A proline in a loop, with lysines and an isoleucine close by, offers a small nonpolar ledge on the target, a bacterial lysozyme. The binder is a 65-residue minibinder. Every structure and binding outcome here comes from computer prediction, and none from a laboratory measurement.

Target sequence: MRKLLFILMVLPFTLNVRAEDPPSMLEKAVSNIKRWEGWHRGKMPYIGFGHRLLPHEKLTENLSEAQADSLLRCDLERCLKVFRKYGKDSLLLSLLGFNVGCYRLIGNGKIPKSRLIQKLESGDRDIYREYISFRCYQGKVIPSIERRRKEEFELFYIP

Starting binder: MTEEEINEAAIEFFEELELVPEGSLKKYREAPSKEERKKILESLAEQAGYEYDSIYDYIKNKKNF

Predicted complex (target, then binder):
Amino acid sequence: MRKLLFILMVLPFTLNVRAEDPPSMLEKAVSNIKRWEGWHRGKMPYIGFGHRLLPHEKLTENLSEAQADSLLRCDLERCLKVFRKYGKDSLLLSLLGFNVGCYRLIGNGKIPKSRLIQKLESGDRDIYREYISFRCYQGKVIPSIERRRKEEFELFYIP
Amino acid sequence: MTEEEINEAAIEFFEELELVPEGSLKKYREAPSKEERKKILESLAEQAGYEYDSIYDYIKNKKNF
Repeated sequence: MRKLLFILMVLPFTLNVRAEDPPSMLEKAVSNIKRWEGWHRGKMPYIGFGHRLLPHEKLTENLSEAQADSLLRCDLERCLKVFRKYGKDSLLLSLLGFNVGCYRLIGNGKIPKSRLIQKLESGDRDIYREYISFRCYQGKVIPSIERRRKEEFELFYIP
Repeated sequence: MTEEEINEAAIEFFEELELVPEGSLKKYREAPSKEERKKILESLAEQAGYEYDSIYDYIKNKKNF
């Protein structure tokens, strides 16, 4: 009884370590996010690899790397659910949505739908120009954000 | 609303969301011609990530409440 519970608690961690296999597109996306976000320190409400703390969450910026990885993966999976209907574009959109917010893209009652999503919904997947337009911070075009957009598109856009 | 009032409201919307530089509306108003104002507006809409006709309709319809 106790030994079986111990084995079950360990197995999920061990099964997720696959250093010899080529990384999946999801694993490449996680690594790409970590590279661009870095470790957030002194940037509340952002912690870890860029997770924005929700009001009910009790975490601090002193979280472990494993906790930060889990939060990143949960946030990315939430974006993937939002963009599920966009098929092979869903991962690329999720990389963008992780950084700028999913409602910034799909809109809601207070925010109009973006040109990027309008094009995709019209069946037009020629979206490079629209994708890299998400390069501003505090009203200014930021070169490093533009480089991030171009890299994300190059690595994750599926023709 | 007039077309120009809608155009200015769109730029104010972009400024409120911090999608374009502060002072963008002033630059729009100070442009020397209608053609230059149109170019500025289209550039701001592109930077903000919106198709302008969609923003025009959004602003126009928002005033009907």

That proline is the target's P112, and the binder's F13, Y50, I55 and Y58 start out against it. Elsewhere the binder meets the target's arginines R104, R115 and R129, and the loop holding Q138 and G139. All changes are to the binder, and each design is made from the running best, initially the starting sequence.

## Design 1: positions 46 and 48

Does E46T with A48L improve predicted binding? No, it is a regression. Both positions lie in helix 3, where E46 forms a salt bridge with the target's R129 and the backbone of A48 hydrogen-bonds to R104. The variant cannot be placed reliably on the target. Lost charge or added bulk could be responsible.

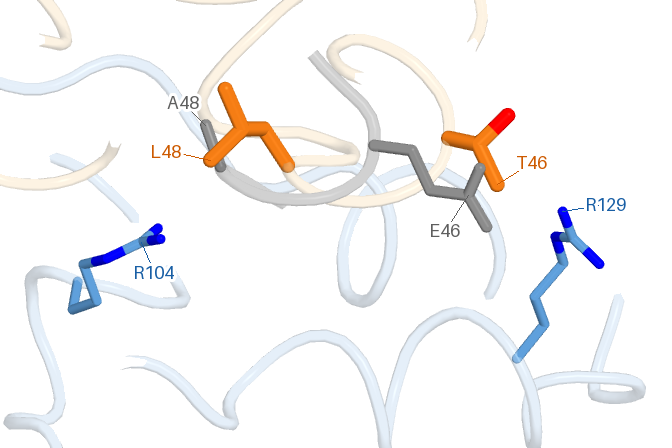
E46T and A48L laid onto the earlier pose near R104 and R129, with old side chains gray, new ones orange and target residues blue. Throughout, dashed lines are the polar contacts of just the one model drawn; the text counts only contacts that most of the models share.

## Design 2: positions 13 and 20

Would adopting F13Y with V20I improve our hit? No, the prediction is a setback. F13, in helix 1, rests on the target's P112, while the loop residue V20 only grazes G139. No dependable pose emerges. A hydroxyl may be unwelcome beside the proline, but the larger isoleucine could also be at fault.

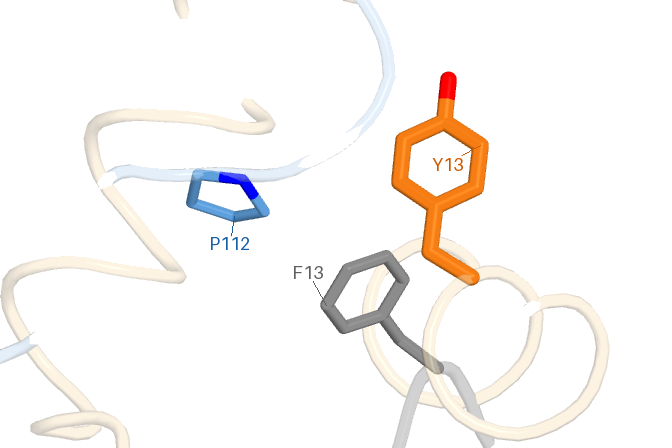
F13Y beside the target's P112.

## Design 3: positions 46 and 54

Does E46I with S54R weaken or strengthen the modelled association? It weakens it, and the pose becomes uncertain. Isoleucine cannot keep the salt bridge to the target's R129. In helix 4, arginine replaces a small serine that hydrogen-bonds to Q118, bringing positive charge toward an already basic surface. Either could hurt.

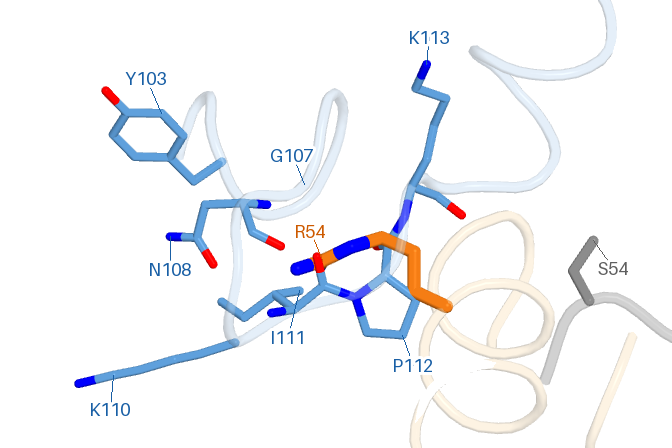
S54R laid onto the earlier pose, near the target's K110, I111, P112 and K113.

## Design 4: positions 22 and 58

Is E22P with Y58F an improvement in predicted binding? Yes, and both changes are carried forward. Y58, in helix 4, touches the target's P112, whereas F58 lies along G109, K110, I111 and P112. Dropping the hydroxyl may let the ring settle closer, although the binder's Q47 loses contact with V141. Position 22 makes no lasting target contact before or after, but proline could stiffen its loop, so the credit cannot be assigned.

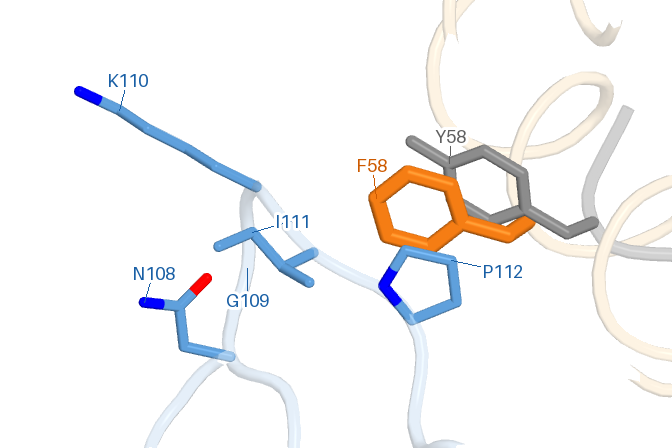
Y58F alongside the target's loop from N108 to P112.

## Design 5: position 13

Would swapping the running best for F13Q give a better hit? No, it is a large predicted setback. The ring that lies against the target's P112 becomes a flexible, polar amide, and the binder no longer finds a trustworthy placement. This suggests that nonpolar contact here helps hold the interface together.

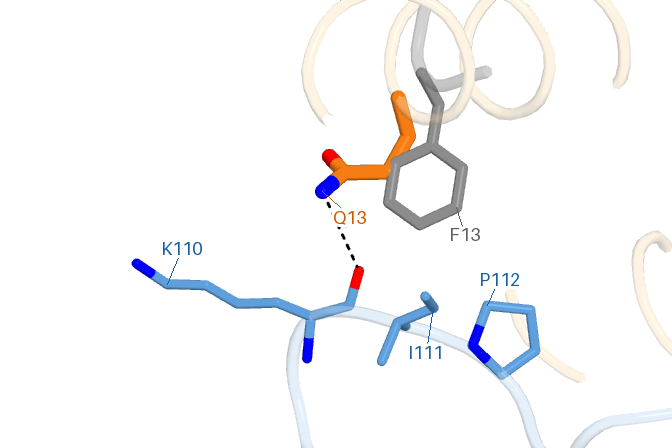
F13Q near the target's K110, I111 and P112.

## Design 6: position 54

Does S54T weaken or strengthen the computed association? It strengthens it greatly and joins the running best. Threonine keeps serine's hydrogen bond to the target's Q118 and also nestles against that residue, probably through its extra methyl group. The binder's I55 loses its contact with P112, yet the design gains overall.

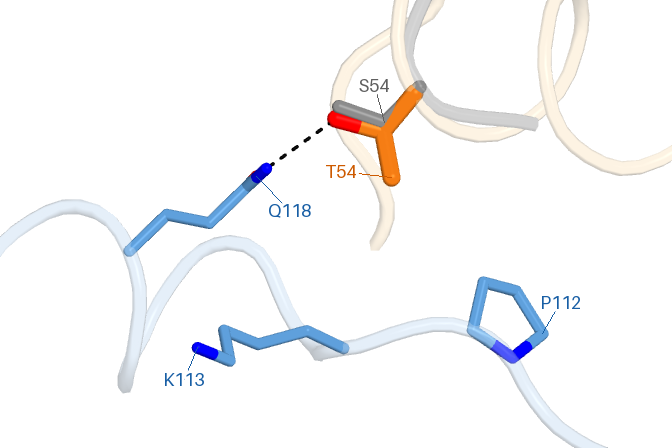
S54T with the target's P112, K113 and Q118.

## Design 7: positions 18 and 46

Does E18Q with E46Q represent an improvement? No, predicted binding regresses. In its loop, Q18 keeps the contact with the target's Q138 and the backbone hydrogen bond to G139. Q46 gives up the R129 salt bridge and merely brushes R115, R129 and S133, though the binder's E51 gains a salt bridge to R115. The lost bridge is a plausible cause, but both changes remove negative charge near a basic site.

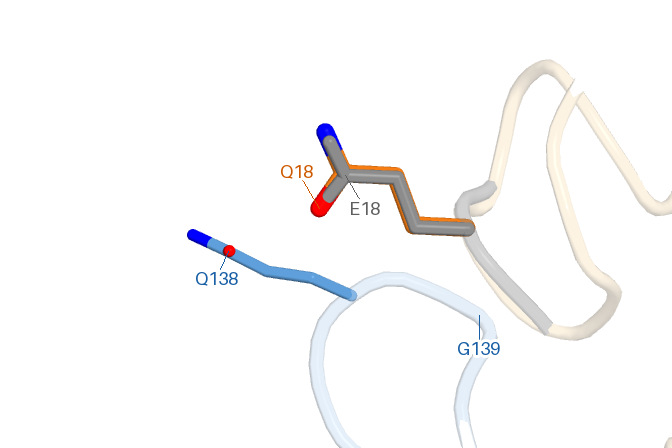
E18Q beside the target's Q138 and G139.

## Design 8: position 49

Would taking G49N improve our hit? Yes, it is a predicted improvement and becomes the running best. G49, in the loop after helix 3, offers only a backbone hydrogen bond to the target's R115. Asparagine keeps it, adds hydrogen bonds to the backbones of R115, L116 and E130 and to S133, and leans on F134. The binder's Y50 also gains a backbone hydrogen bond to R115, and E51 a salt bridge. A short amide that both donates and accepts hydrogen bonds seems well matched to this polar niche.

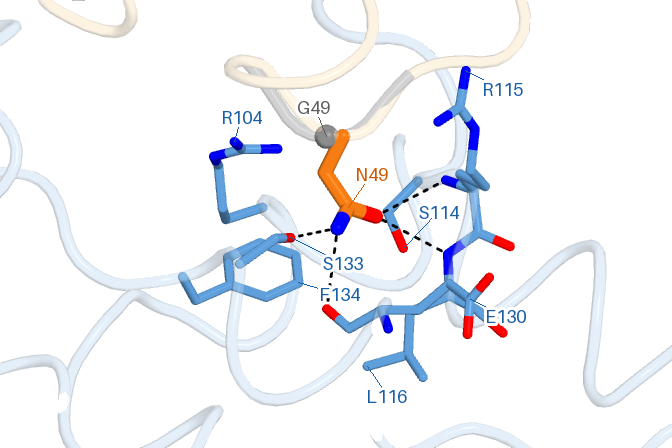
G49N among the target's R115, L116, E130, S133 and F134.

## Design 9: position 46

Does E46D weaken or strengthen the predicted association? It does neither, so E46 stays. The shorter acid exchanges the salt bridge with the target's R129 for one with R115. Either arginine appears to serve as a partner.

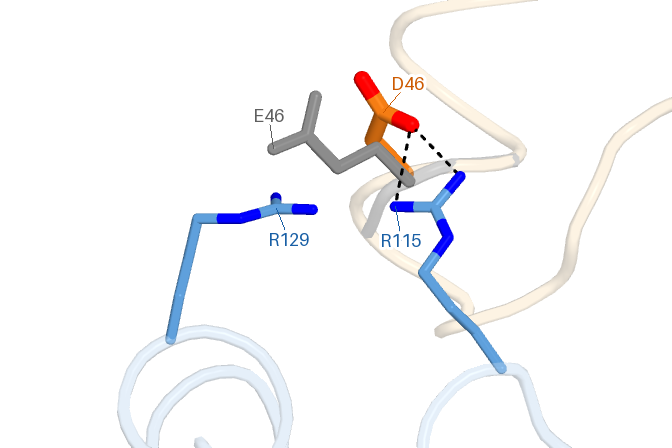
E46D with the target's R115 and R129.

## Design 10: position 42

Is E42K an improvement? No, computed binding is neither better nor worse, and the change is left behind. This helix 3 position has no persistent target contact with either charge, which may explain the tolerance. The binder's Y50 loses its backbone hydrogen bond to R115 without evident cost.

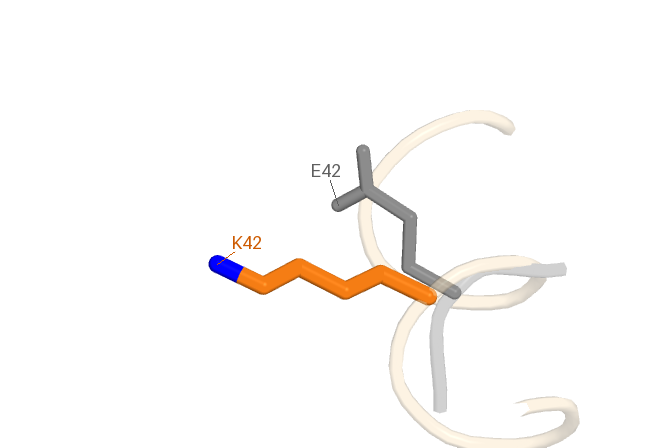
E42K, with no target residue near enough to draw.

## Design 11: position 21

Would moving to P21S improve our hit? No, it is a lateral change in the prediction, and P21 remains. Proline rests against the target's G139, while serine hydrogen-bonds to that residue's backbone, including through its own backbone. The new bonds may simply offset the lost contact and loop rigidity.

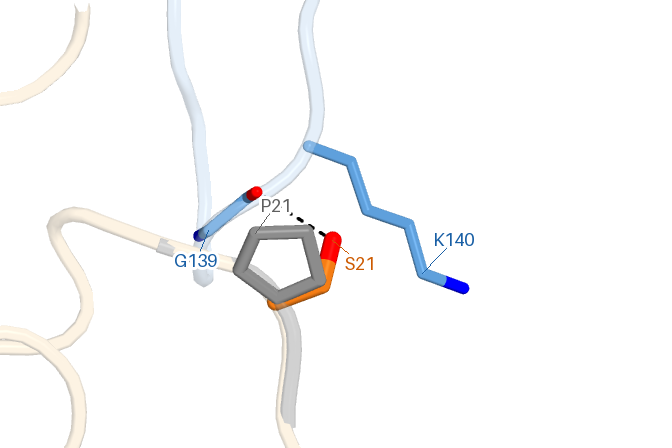
P21S beside the target's G139 and K140.

## Design 12: positions 48 and 51

Does A48I with E51K weaken or strengthen the modelled association? It weakens it severely, leaving no reliable pose. Isoleucine adds branched bulk where the binder's backbone meets the target's R104. Lysine replaces the loop glutamate that lies against R115 and pairs with its charge. Crowding and repulsion are both plausible, and this design cannot separate them.

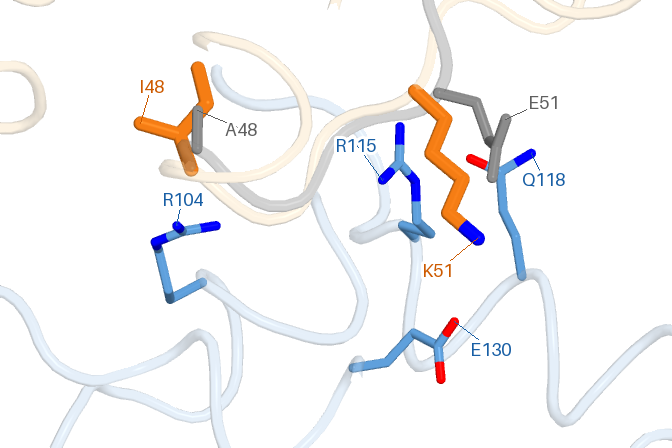
A48I and E51K laid onto the earlier pose, with the target's R104, R115, Q118 and E130.

## Design 13: position 54

Does T54Y improve predicted binding? No, it is a regression. Tyrosine touches the target's P112, K113 and Q118, and the binder's I55 regains P112, but the hydrogen bond to Q118 disappears. Y50 also loses its backbone bond to R115, and E51 no longer lies against that arginine. Broader contact apparently cannot replace a small, well-placed hydroxyl.

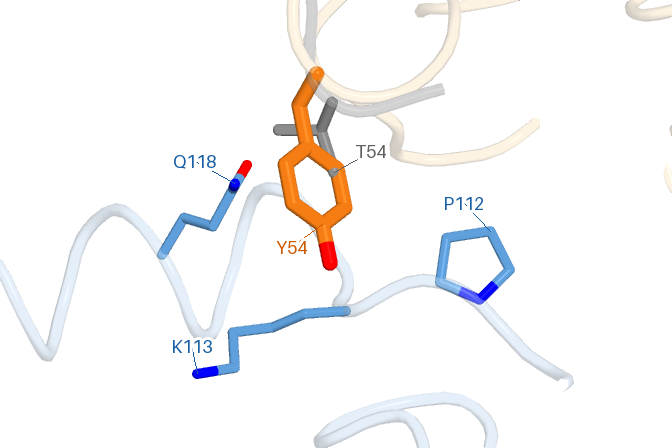
T54Y with the target's P112, K113 and Q118.

## Design 14: positions 19 and 46

Would switching to L19K with E46T improve our hit? No, the predicted setback is large. The loop residue L19 lies against the target's R104, and lysine keeps that contact while bringing like charges together. T46 trades the R129 salt bridge for a hydrogen bond to R115. Repulsion and lost attraction may both contribute.

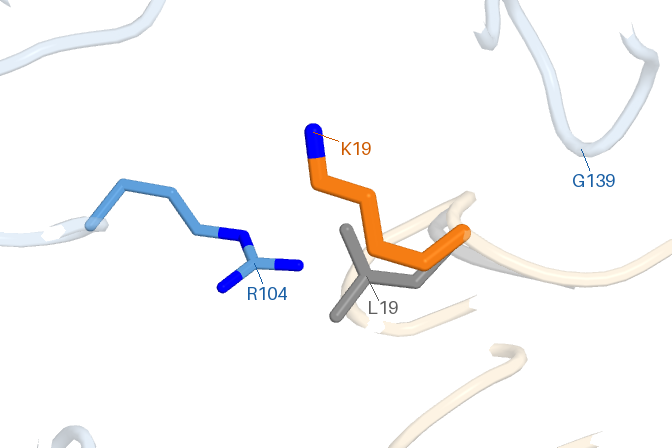
L19K near the target's R104 and G139.

## Design 15: positions 48 and 49

Does A48D with N49E weaken or strengthen the computed association? It weakens it sharply, and the binder's placement becomes doubtful. Aspartate enlarges the residue whose backbone bonds to the target's R104. Glutamate is longer than asparagine and cannot donate side-chain hydrogen bonds to backbone carbonyls. Even on a basic surface, acids seem to need the right position, though neither change is tested alone.

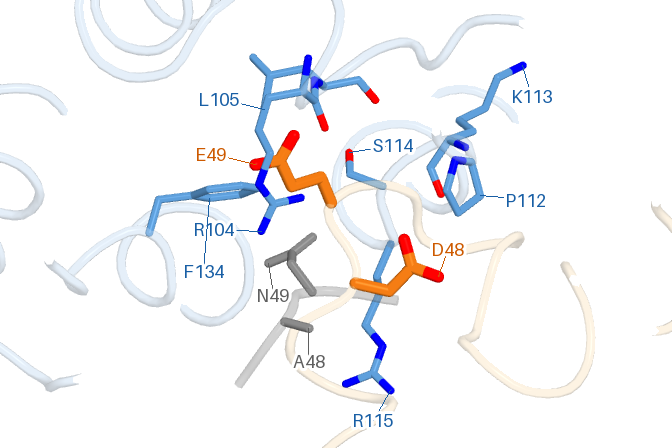
A48D and N49E laid onto the earlier pose, near the target's R104, S114, R115 and F134.

## Design 16: position 58

Is F58M an improvement? No, predicted binding regresses. Phenylalanine spans the target's K110, I111 and P112, but methionine reaches only P112, and the binder's T54 no longer sits snugly against Q118. A flat ring probably covers this loop better than a flexible chain.

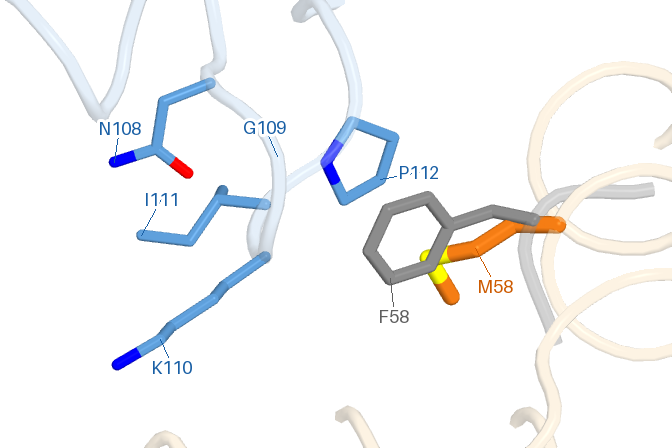
F58M alongside the target's loop from N108 to P112.

## Design 17: position 48

Would replacing the running best with A48Y improve our hit? No, it is a large modelled setback. Tyrosine keeps the backbone bond to the target's R104 and adds a hydrogen bond to the G139 backbone. The binder's E46 gains a salt bridge to R115, and Y50 settles against R104. However, F13 leaves P112, and E18 loses both Q138 and G139. The big ring seems to pry other parts of the binder away.

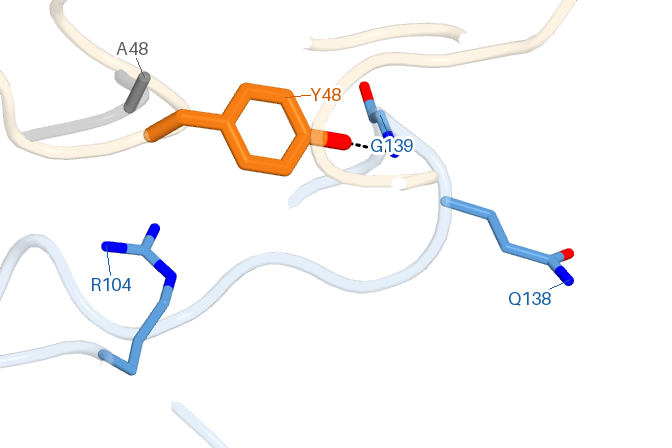
A48Y with the target's R104, Q138 and G139.

## Design 18: position 13

Does F13G weaken or strengthen the predicted association? It weakens it greatly. In the running best, F13 covers the target's I111 and P112, whereas glycine holds no lasting contact and may also loosen helix 1. Together with F13Q, this points to a need for a large nonpolar side chain.

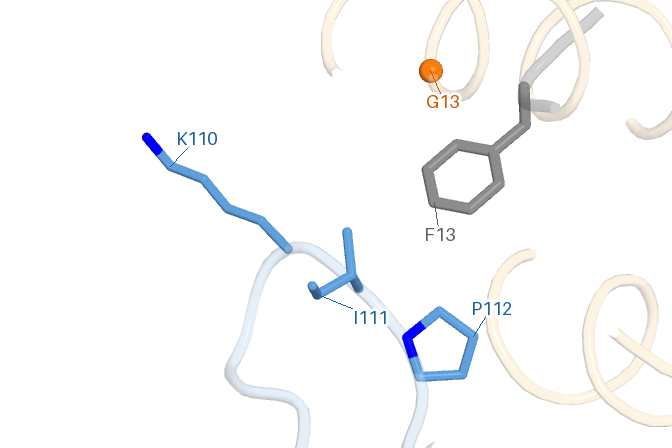
F13G near the target's K110, I111 and P112.

## Design 19: positions 18 and 46

Does E18W with E46L improve computed binding? No, it is a regression. Tryptophan preserves the contact with the target's Q138 and the backbone bond to G139, but gains no new partner. Leucine rests against R115 instead of bridging to R129, and the binder's Y50 loses its backbone bond to R115. Losing the acid at 46 may matter, though the tryptophan's share is unknown.

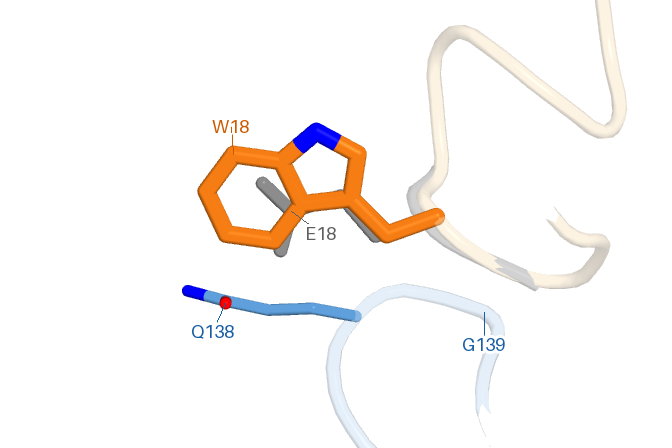
E18W beside the target's Q138 and G139.

## What the target wants

The best design overall is Design 8, which carries E22P, G49N, S54T and Y58F. It is predicted to bind far better than the start, with a confidently modelled interface.

Final binder: MTEEEINEAAIEFFEELELVPPGSLKKYREAPSKEERKKILESLAEQANYEYDTIYDFIKNKKNF

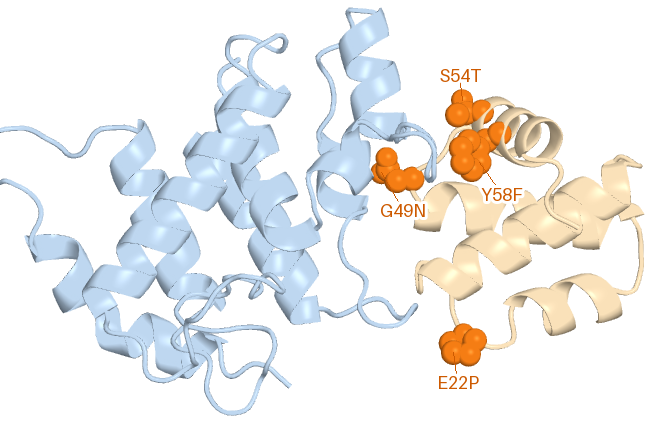
The final complex, with the target pale blue, the binder pale orange and the side chains that differ from the start as orange spheres.

The predictions favor phenylalanine at binder positions 13 and 58, covering the target's ledge around I111 and P112, which Y50 also touches. They favor compact polar residues beside it: asparagine at 49 to bond with S133 and the nearby backbone, and threonine at 54 to bond with and lean on Q118. Position 48 does best as a small alanine, with its backbone meeting R104.

Around the target's arginines, the predictions support an acid of either length at 46, along with E51 by R115 and L19 by R104, although the evidence against other residues there comes from paired changes. Positions 21 and 42 tolerate the substitutions tried.

The predictions argue against shrinking the side chain at 13 or making it polar, giving up the ring at 58, and adding bulk at 48 or 54. More tentatively, they disfavor positive charge facing R104 or R115, and new contacts that come at the expense of established ones.